Scientist: How does a helical minibinder grip a site made largely of loops, where hydrophobic side chains lie among charges and exposed backbone? The target is a polymorphic toxin type 50 domain-containing protein from Ruminococcus.

Target sequence: MPEKISGKSLISGADSGIIRDERIVNAVSAGEISLKLNPEKQNAHILSAPGYDPAENKSYFTISLEEIQEIVNQYYGTGEVTIGRNGIKNAKEYITVPYDLGVCVTKSGEILGKTNRFRVHYSKSRTHAVPAKKEEQE

Starting binder: NLLVALALEGLSPGERRAFLRRFPRFERAVRSAGRILLVTYDDPEERRRMFRRIMRHAAQRARRRARRRARGEDEDEDEDEDDQ

A model of the two together, with the target as the first chain:
Amino acid sequence: MPEKISGKSLISGADSGIIRDERIVNAVSAGEISLKLNPEKQNAHILSAPGYDPAENKSYFTISLEEIQEIVNQYYGTGEVTIGRNGIKNAKEYITVPYDLGVCVTKSGEILGKTNRFRVHYSKSRTHAVPAKKEEQE
Amino acid sequence: NLLVALALEGLSPGERRAFLRRFPRFERAVRSAGRILLVTYDDPEERRRMFRRIMRHAAQRARRRARRRARGEDEDEDEDEDDQ
Repeated sequence: MPEKISGKSLISGADSGIIRDERIVNAVSAGEISLKLNPEKQNAHILSAPGYDPAENKSYFTISLEEIQEIVNQYYGTGEVTIGRNGIKNAKEYITVPYDLGVCVTKSGEILGKTNRFRVHYSKSRTHAVPAKKEEQE
Repeated sequence: NLLVALALEGLSPGERRAFLRRFPRFERAVRSAGRILLVTYDDPEERRRMFRRIMRHAAQRARRRARRRARGEDEDEDEDEDDQ
């Protein structure tokens, strides 16, 4: 079954004027995924949070959980959505904002630098975001 | 040193032994925090303030982990791979 549907559909969100990916909007409305960040999962990726362990080589936000939540609420469905073999319940979305909000760290501990891009890992109850490497344009 | 003293505060002998088995990880945390803060903050005072916060959290995690091990409790830490 072809899962590639070209083009962005227009969503009747006249109040906001924001065009969002229908697959994400519908999944949120149906309760299949949640926009609410899971604090335990998210705190592992927030520098100032009790759950952040510098020895684990995790990328980290330099803003608070509340600020990340506001940004997710603002931008969800507007980025690059990927839906894998497990369907919408494990969707991922890359979102770019006009300011740096975190730092990328590789699994080996290499610090790649500041970033304005992050990836949302959607879930019914364990949604969280992780800073992502900026896209390179050559 | 001060960071070790903070981590050992309030621990029983068994808990202290459990902590000491993980001491190299604590040292890694110290070094990693230093590198992270150099990238993250230009202001030395801000770096120092955040360093102390990060290390306090690390000491608290080490204490909780040591207490669980000393009591024979399994650690149900989330083994999720780093999502990068």

Colleague: It has to match shape and polarity together. Every structure and binding outcome here comes from computational prediction, not measurement.

Scientist: The starting binder is the current lead. Its Ile54, in helix 3, rests on target Leu47 and Pro54, while tail residue Glu81 grazes target Lys107. How would mutating isoleucine 54 to glutamate and glutamate 81 to aspartate change engagement?

Colleague: Predicted engagement weakens sharply, with no reliable bound arrangement. Putting charge against hydrophobic side chains is the likely cost.

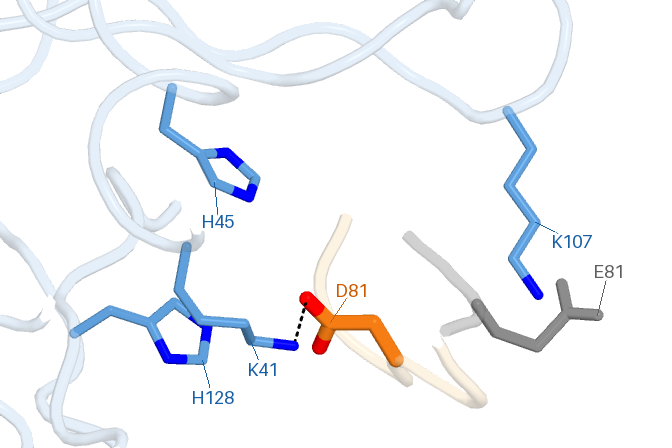
Glutamate 81 to aspartate near target Lys41, His45, Lys107 and His128, with the old side chain gray, the new orange and target residues blue. Here and below, any dashes link polar atoms that lie close in one sampled model; the text counts only contacts that most of the models share.

Scientist: In helix 2, Ala29 skims target Asp53, Pro54 and Ala55; Ile36 contacts target Leu47, Tyr52, Pro54 and Tyr60. Does binding rise with alanine 29 to tyrosine and isoleucine 36 to serine?

Colleague: No, predicted binding falls steeply. Tyr29 reaches target Pro54, but Ser36 keeps only Tyr60, probably being too small and polar for that hydrophobic patch.

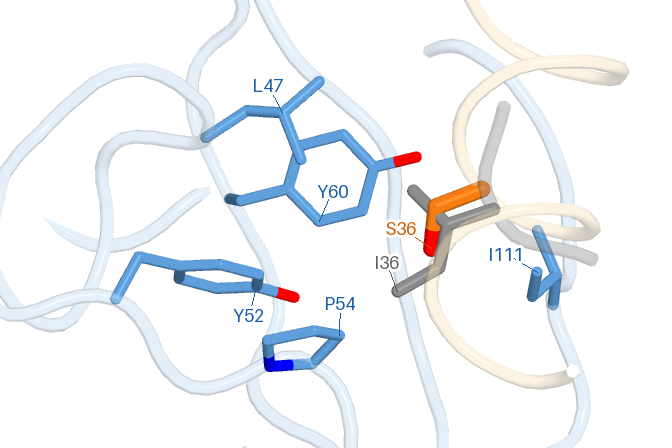
Isoleucine 36 to serine beside target Leu47, Tyr52, Pro54 and Tyr60.

Scientist: Our helix 2 Ala33 sits on target Pro54, and Asp82 brushes target His45. How do alanine 33 to valine and aspartate 82 to glutamate alter the interaction?

Colleague: The modelled interaction is essentially unaltered, so the lead stays. Val33 still meets the proline, and Glu82 finds no lasting partner. Binder Arg25 loses its salt bridges to target Asp53 and Glu56, suggesting they are dispensable.

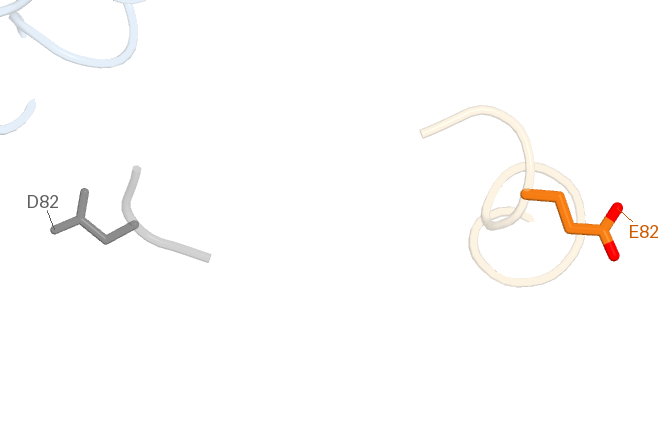
Aspartate 82 to glutamate, with the old binder overlaid on the new pose and no target residue close enough to draw.

Scientist: In helix 3, Met50 touches target Leu47 and Ser48, and Arg53 leans on that serine. Do methionine 50 to phenylalanine and arginine 53 to serine sacrifice strength?

Colleague: Yes, much predicted strength goes, and the docking becomes uncertain. A rigid ring may fit poorly, or serine may be too short.

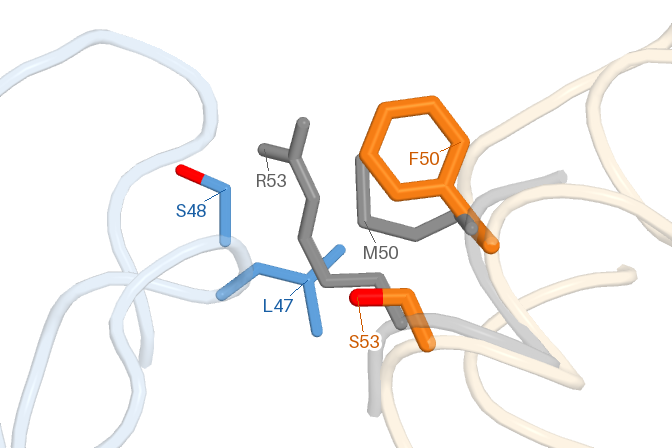
Methionine 50 to phenylalanine and arginine 53 to serine near target Leu47 and Ser48.

Scientist: Our Asp80 has no stable contact; Asp83 touches target His121 and hydrogen-bonds to His128. Would aspartate 80 to leucine with aspartate 83 to proline beat the current lead?

Colleague: Probably not; they're predicted to be even. Leu80 stays free and Pro83 only grazes target Lys107 and Arg119, so the histidine contacts seem expendable.

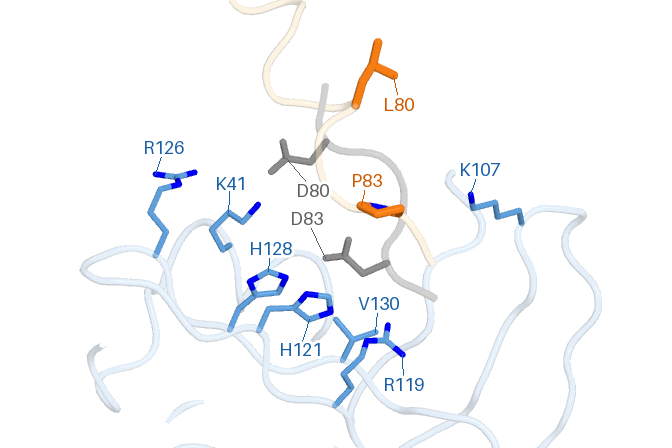
Aspartate 80 to leucine and aspartate 83 to proline, with target Lys107, Arg119, His121 and His128.

Scientist: Our Met50 and Ile54 both cover target Leu47. Is a design with methionine 50 to leucine and isoleucine 54 to valine stronger?

Colleague: No, it's predicted to be far weaker. Leu50 loses steady contact and Val54 retains only target Pro54. Uncovering Leu47 from both positions may be the trouble.

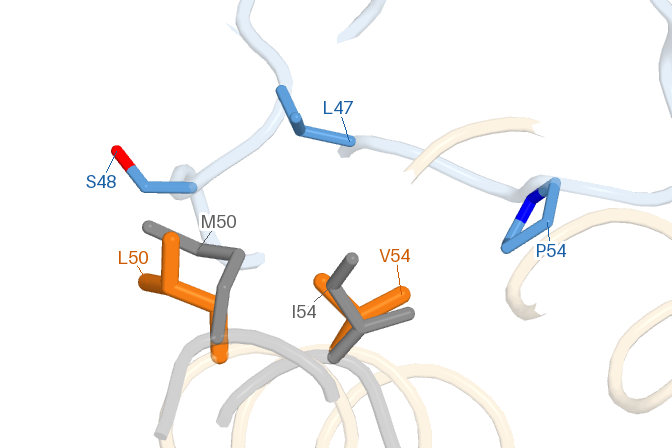
Methionine 50 to leucine and isoleucine 54 to valine near target Leu47, Ser48 and Pro54.

Scientist: Our Ala29 lies near target Asp53. His57, in helix 3, hydrogen-bonds to target Ala49's backbone and touches Pro50. What do alanine 29 to aspartate and histidine 57 to aspartate do to engagement?

Colleague: They weaken it greatly in the prediction. Asp29 probably repels target Asp53, while Asp57 loses the hydrogen bond and hardly reaches Pro50.

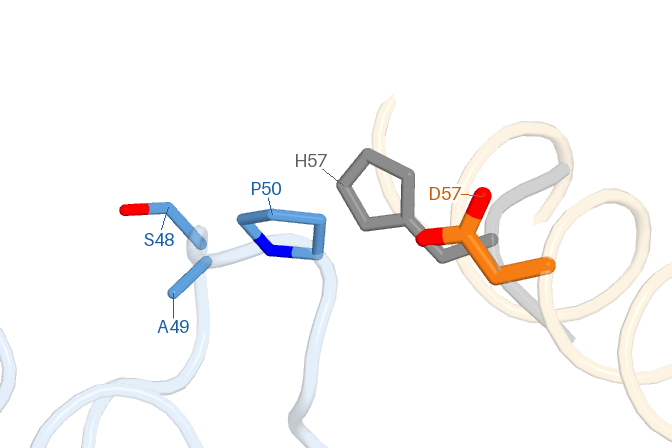
Histidine 57 to aspartate beside target Ser48, Ala49 and Pro50.

Scientist: Our Ala33 contacts target Pro54, and Glu81 skims target Lys107. Does binding rise with alanine 33 to tyrosine and glutamate 81 to aspartate?

Colleague: No, computed binding falls. Asp81 has no regular partner. Tyr33 still meets the proline, but binder Ser32 loses its hydrogen bond there. Valine's design lost that harmlessly, so the contacts don't settle the cause.

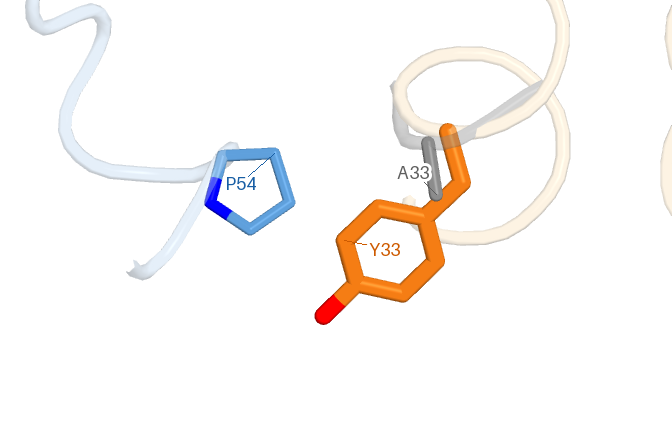
Alanine 33 to tyrosine beside target Pro54.

Scientist: Our helix 2 Leu37 just reaches target Leu47, as Glu81 does Lys107. How do leucine 37 to tyrosine and glutamate 81 to arginine affect the interaction?

Colleague: The predicted interaction is greatly diminished, with no dependable pose. Tyrosine might crowd the helices, or arginine might repel the target's lysines.

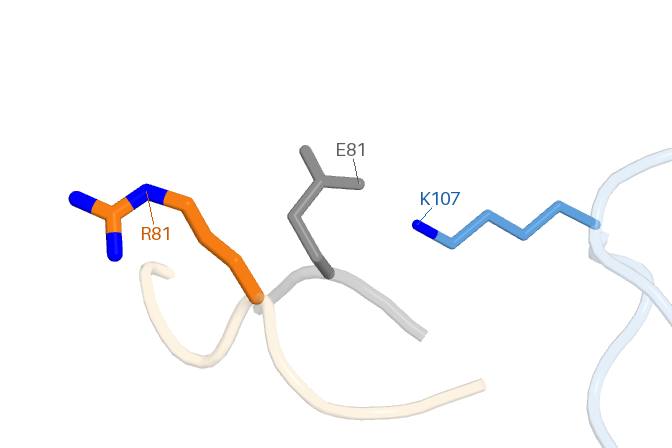
Glutamate 81 to arginine near target Lys107.

Scientist: Our Asp78 lacks a steady partner, and Asp82 brushes target His45. Do aspartate 78 to asparagine and aspartate 82 to tyrosine cost strength?

Colleague: No, predicted strength is preserved, though the lead stands. Asn78 stays free and Tyr82 merely skims target Lys92 and Arg119, as might be expected of a loose tail.

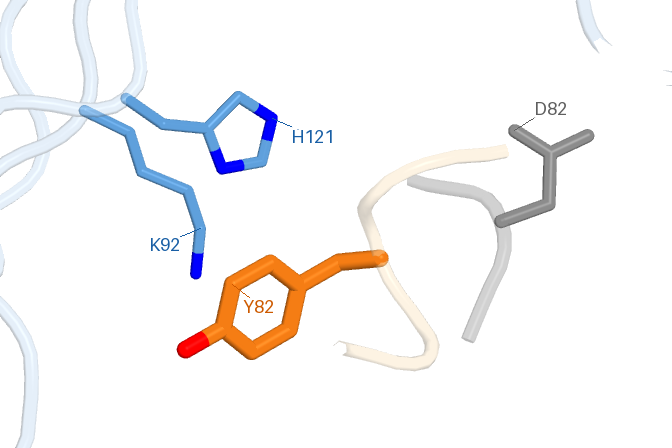
Aspartate 82 to tyrosine near target Lys92 and His121, with the old binder overlaid on the new pose.

Scientist: Our helix 2 Thr40 hydrogen-bonds to target Tyr60, and Arg53 rests on target Ser48. Would threonine 40 to tryptophan with arginine 53 to asparagine overtake the lead?

Colleague: Probably not; it's predicted to fall far short. Trp40 spreads over target residues including Thr62, Val103 and Lys114, and Asn53 bonds to target Ser48's backbone. But the Tyr60 bond from position 40 disappears, and binder Ile36 leaves target Leu47 and Pro54. The bulky ring may displace the helix.

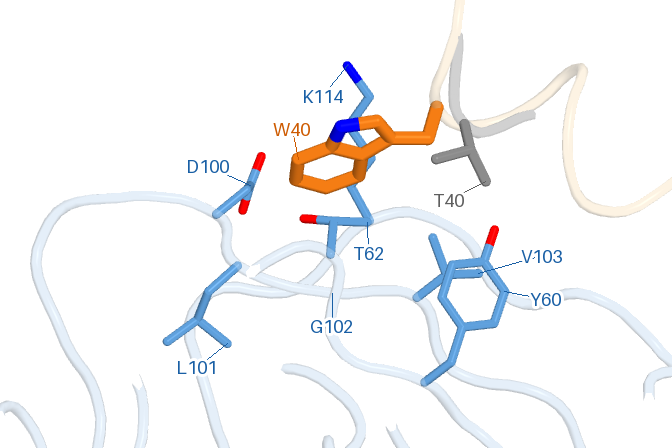
Threonine 40 to tryptophan among target Tyr60, Thr62, Val103 and Lys114.

Scientist: In helix 2, Phe23 makes no consistent target contact, while Val39 meets target Val103 and Ile111. Is the binder stronger with phenylalanine 23 to leucine and valine 39 to alanine?

Colleague: Yes, it's predicted to be stronger, and becomes the current lead, carrying both mutations forward. Leu23 stays off the target and Ala39 keeps only Ile111. Those contacts don't explain the gain.

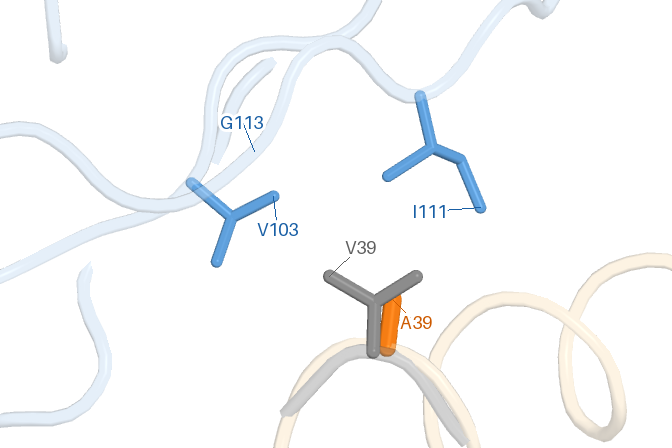
Valine 39 to alanine near target Val103 and Ile111.

Scientist: Our helix 2 Arg35 hydrogen-bonds to target Gly109's backbone, and loop residue Tyr41 touches target Leu47. How would arginine 35 to lysine and tyrosine 41 to aspartate change engagement?

Colleague: Modelled engagement weakens considerably. Lys35 only grazes target Ile111, Asp41 loses contact, and binder His57 loses its hydrogen bond. Several supports failing together may explain it.

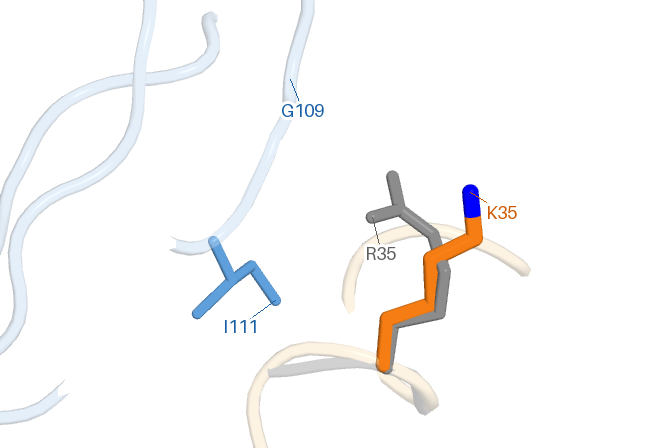
Arginine 35 to lysine beside target Gly109 and Ile111.

Scientist: Our helix 2 Ser32 lies on target Pro54, with Leu37 skimming target Leu47. Does binding rise with serine 32 to tyrosine and leucine 37 to glutamate?

Colleague: No, predicted binding plunges, and no trustworthy pose emerges. Bulk beside the proline or charge beside the leucine could be responsible.

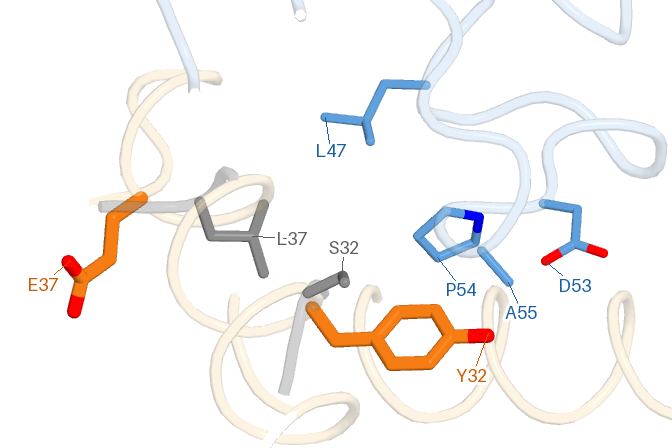
Serine 32 to tyrosine and leucine 37 to glutamate near target Leu47, Asp53 and Pro54.

Scientist: Our Ala33 still touches target Pro54; Asp83 now grazes target Lys41, His121 and His128. How do alanine 33 to glutamate and aspartate 83 to asparagine alter the interaction?

Colleague: The computed interaction is severely diminished, leaving the placement unclear. Position 83 tolerated proline earlier, so I suspect the charge facing the target's proline.

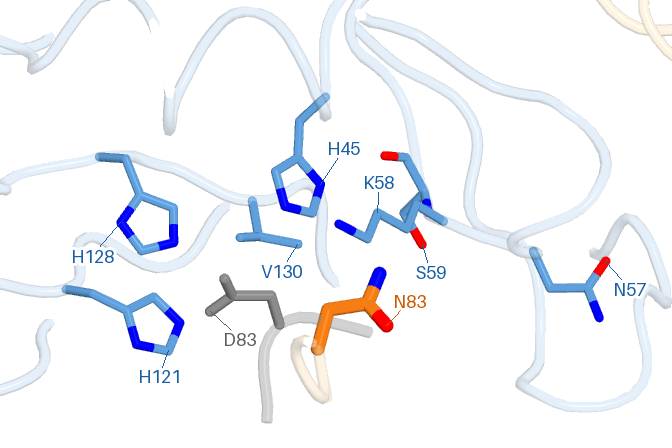
Aspartate 83 to asparagine near target His45, His121 and His128.

Scientist: With Ala33 on that proline and our terminal Gln84 on target Lys107, do alanine 33 to aspartate and glutamine 84 to histidine sacrifice strength?

Colleague: Yes, heavily, by prediction. Asp33 keeps the proline contact and His84 adds target Thr106. A carboxylate probably suits this nonpolar spot poorly, especially near target Asp53.

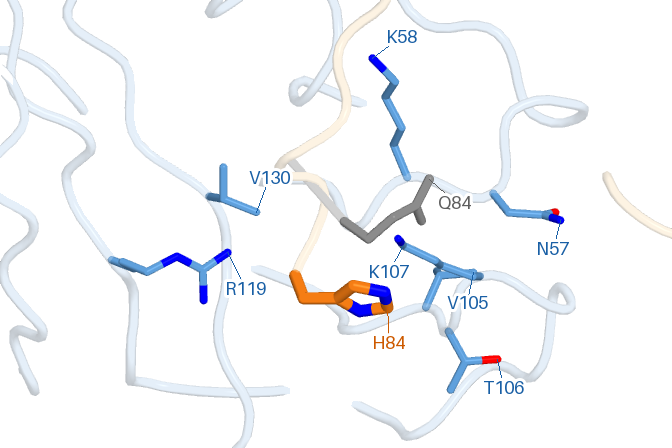
Glutamine 84 to histidine near target Thr106 and Lys107.

Scientist: Our Ile36 contacts target Leu47, Tyr52, Pro54 and Tyr60, and Ile54 shares Leu47 and Pro54. Would isoleucine 36 to methionine with isoleucine 54 to valine beat the current lead?

Colleague: Most likely, yes; it's predicted to bind better and takes the lead. Met36 trades target Leu47 for Ile111, keeping the rest, while Val54 holds both its partners. Methionine's flexible reach may help, though neither mutation is tested alone. Valine's success here casts suspicion on Leu50 in the earlier pairing.

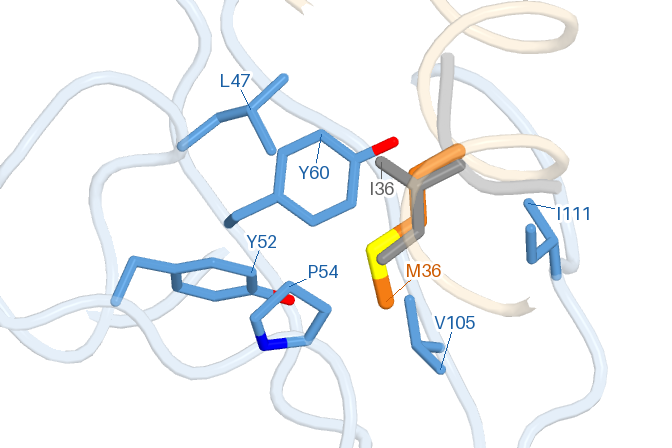
Isoleucine 36 to methionine among target Leu47, Tyr52, Pro54, Tyr60 and Ile111.

Scientist: Which design comes out best overall?

Colleague: That one, carrying Leu23, Met36, Ala39 and Val54, with a confidently predicted interface: NLLVALALEGLSPGERRAFLRRLPRFERAVRSAGRMLLATYDDPEERRRMFRRVMRHAAQRARRRARRRARGEDEDEDEDEDDQ

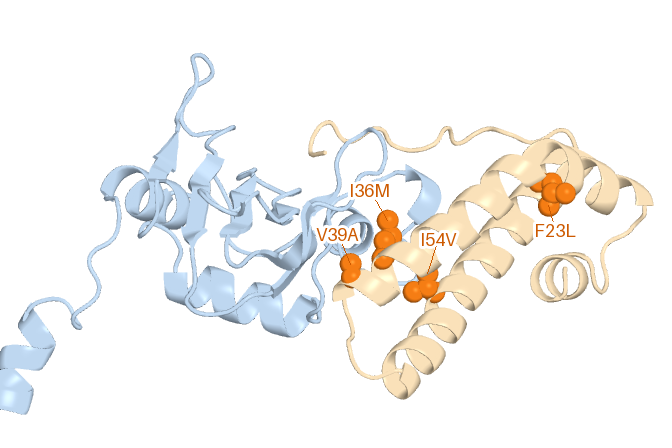
The final complex, with the target pale blue, the binder pale orange and side chains differing from the start as orange spheres.

Scientist: What does this target want from a binder?

Colleague: The predictions favor hydrophobic cover over its Leu47, Tyr52, Pro54, Tyr60 and Ile111: methionine at binder position 36, valine or isoleucine at 54, and small uncharged residues at 29, 32 and 33. They favor keeping binder Met50 and Arg53 against target Ser48, Thr40 bonded to target Tyr60, and His57 and Arg61 bonded to the target loop's backbone, although Arg61 is never varied. The binder's tail seems more forgiving.

Because mutations come in pairs, individual blame remains an inference. Still, the predictions argue against acidic residues facing target Leu47, Asp53 or Pro54, serine at binder position 36, and bulky rings at 32, 33, 40 or 50.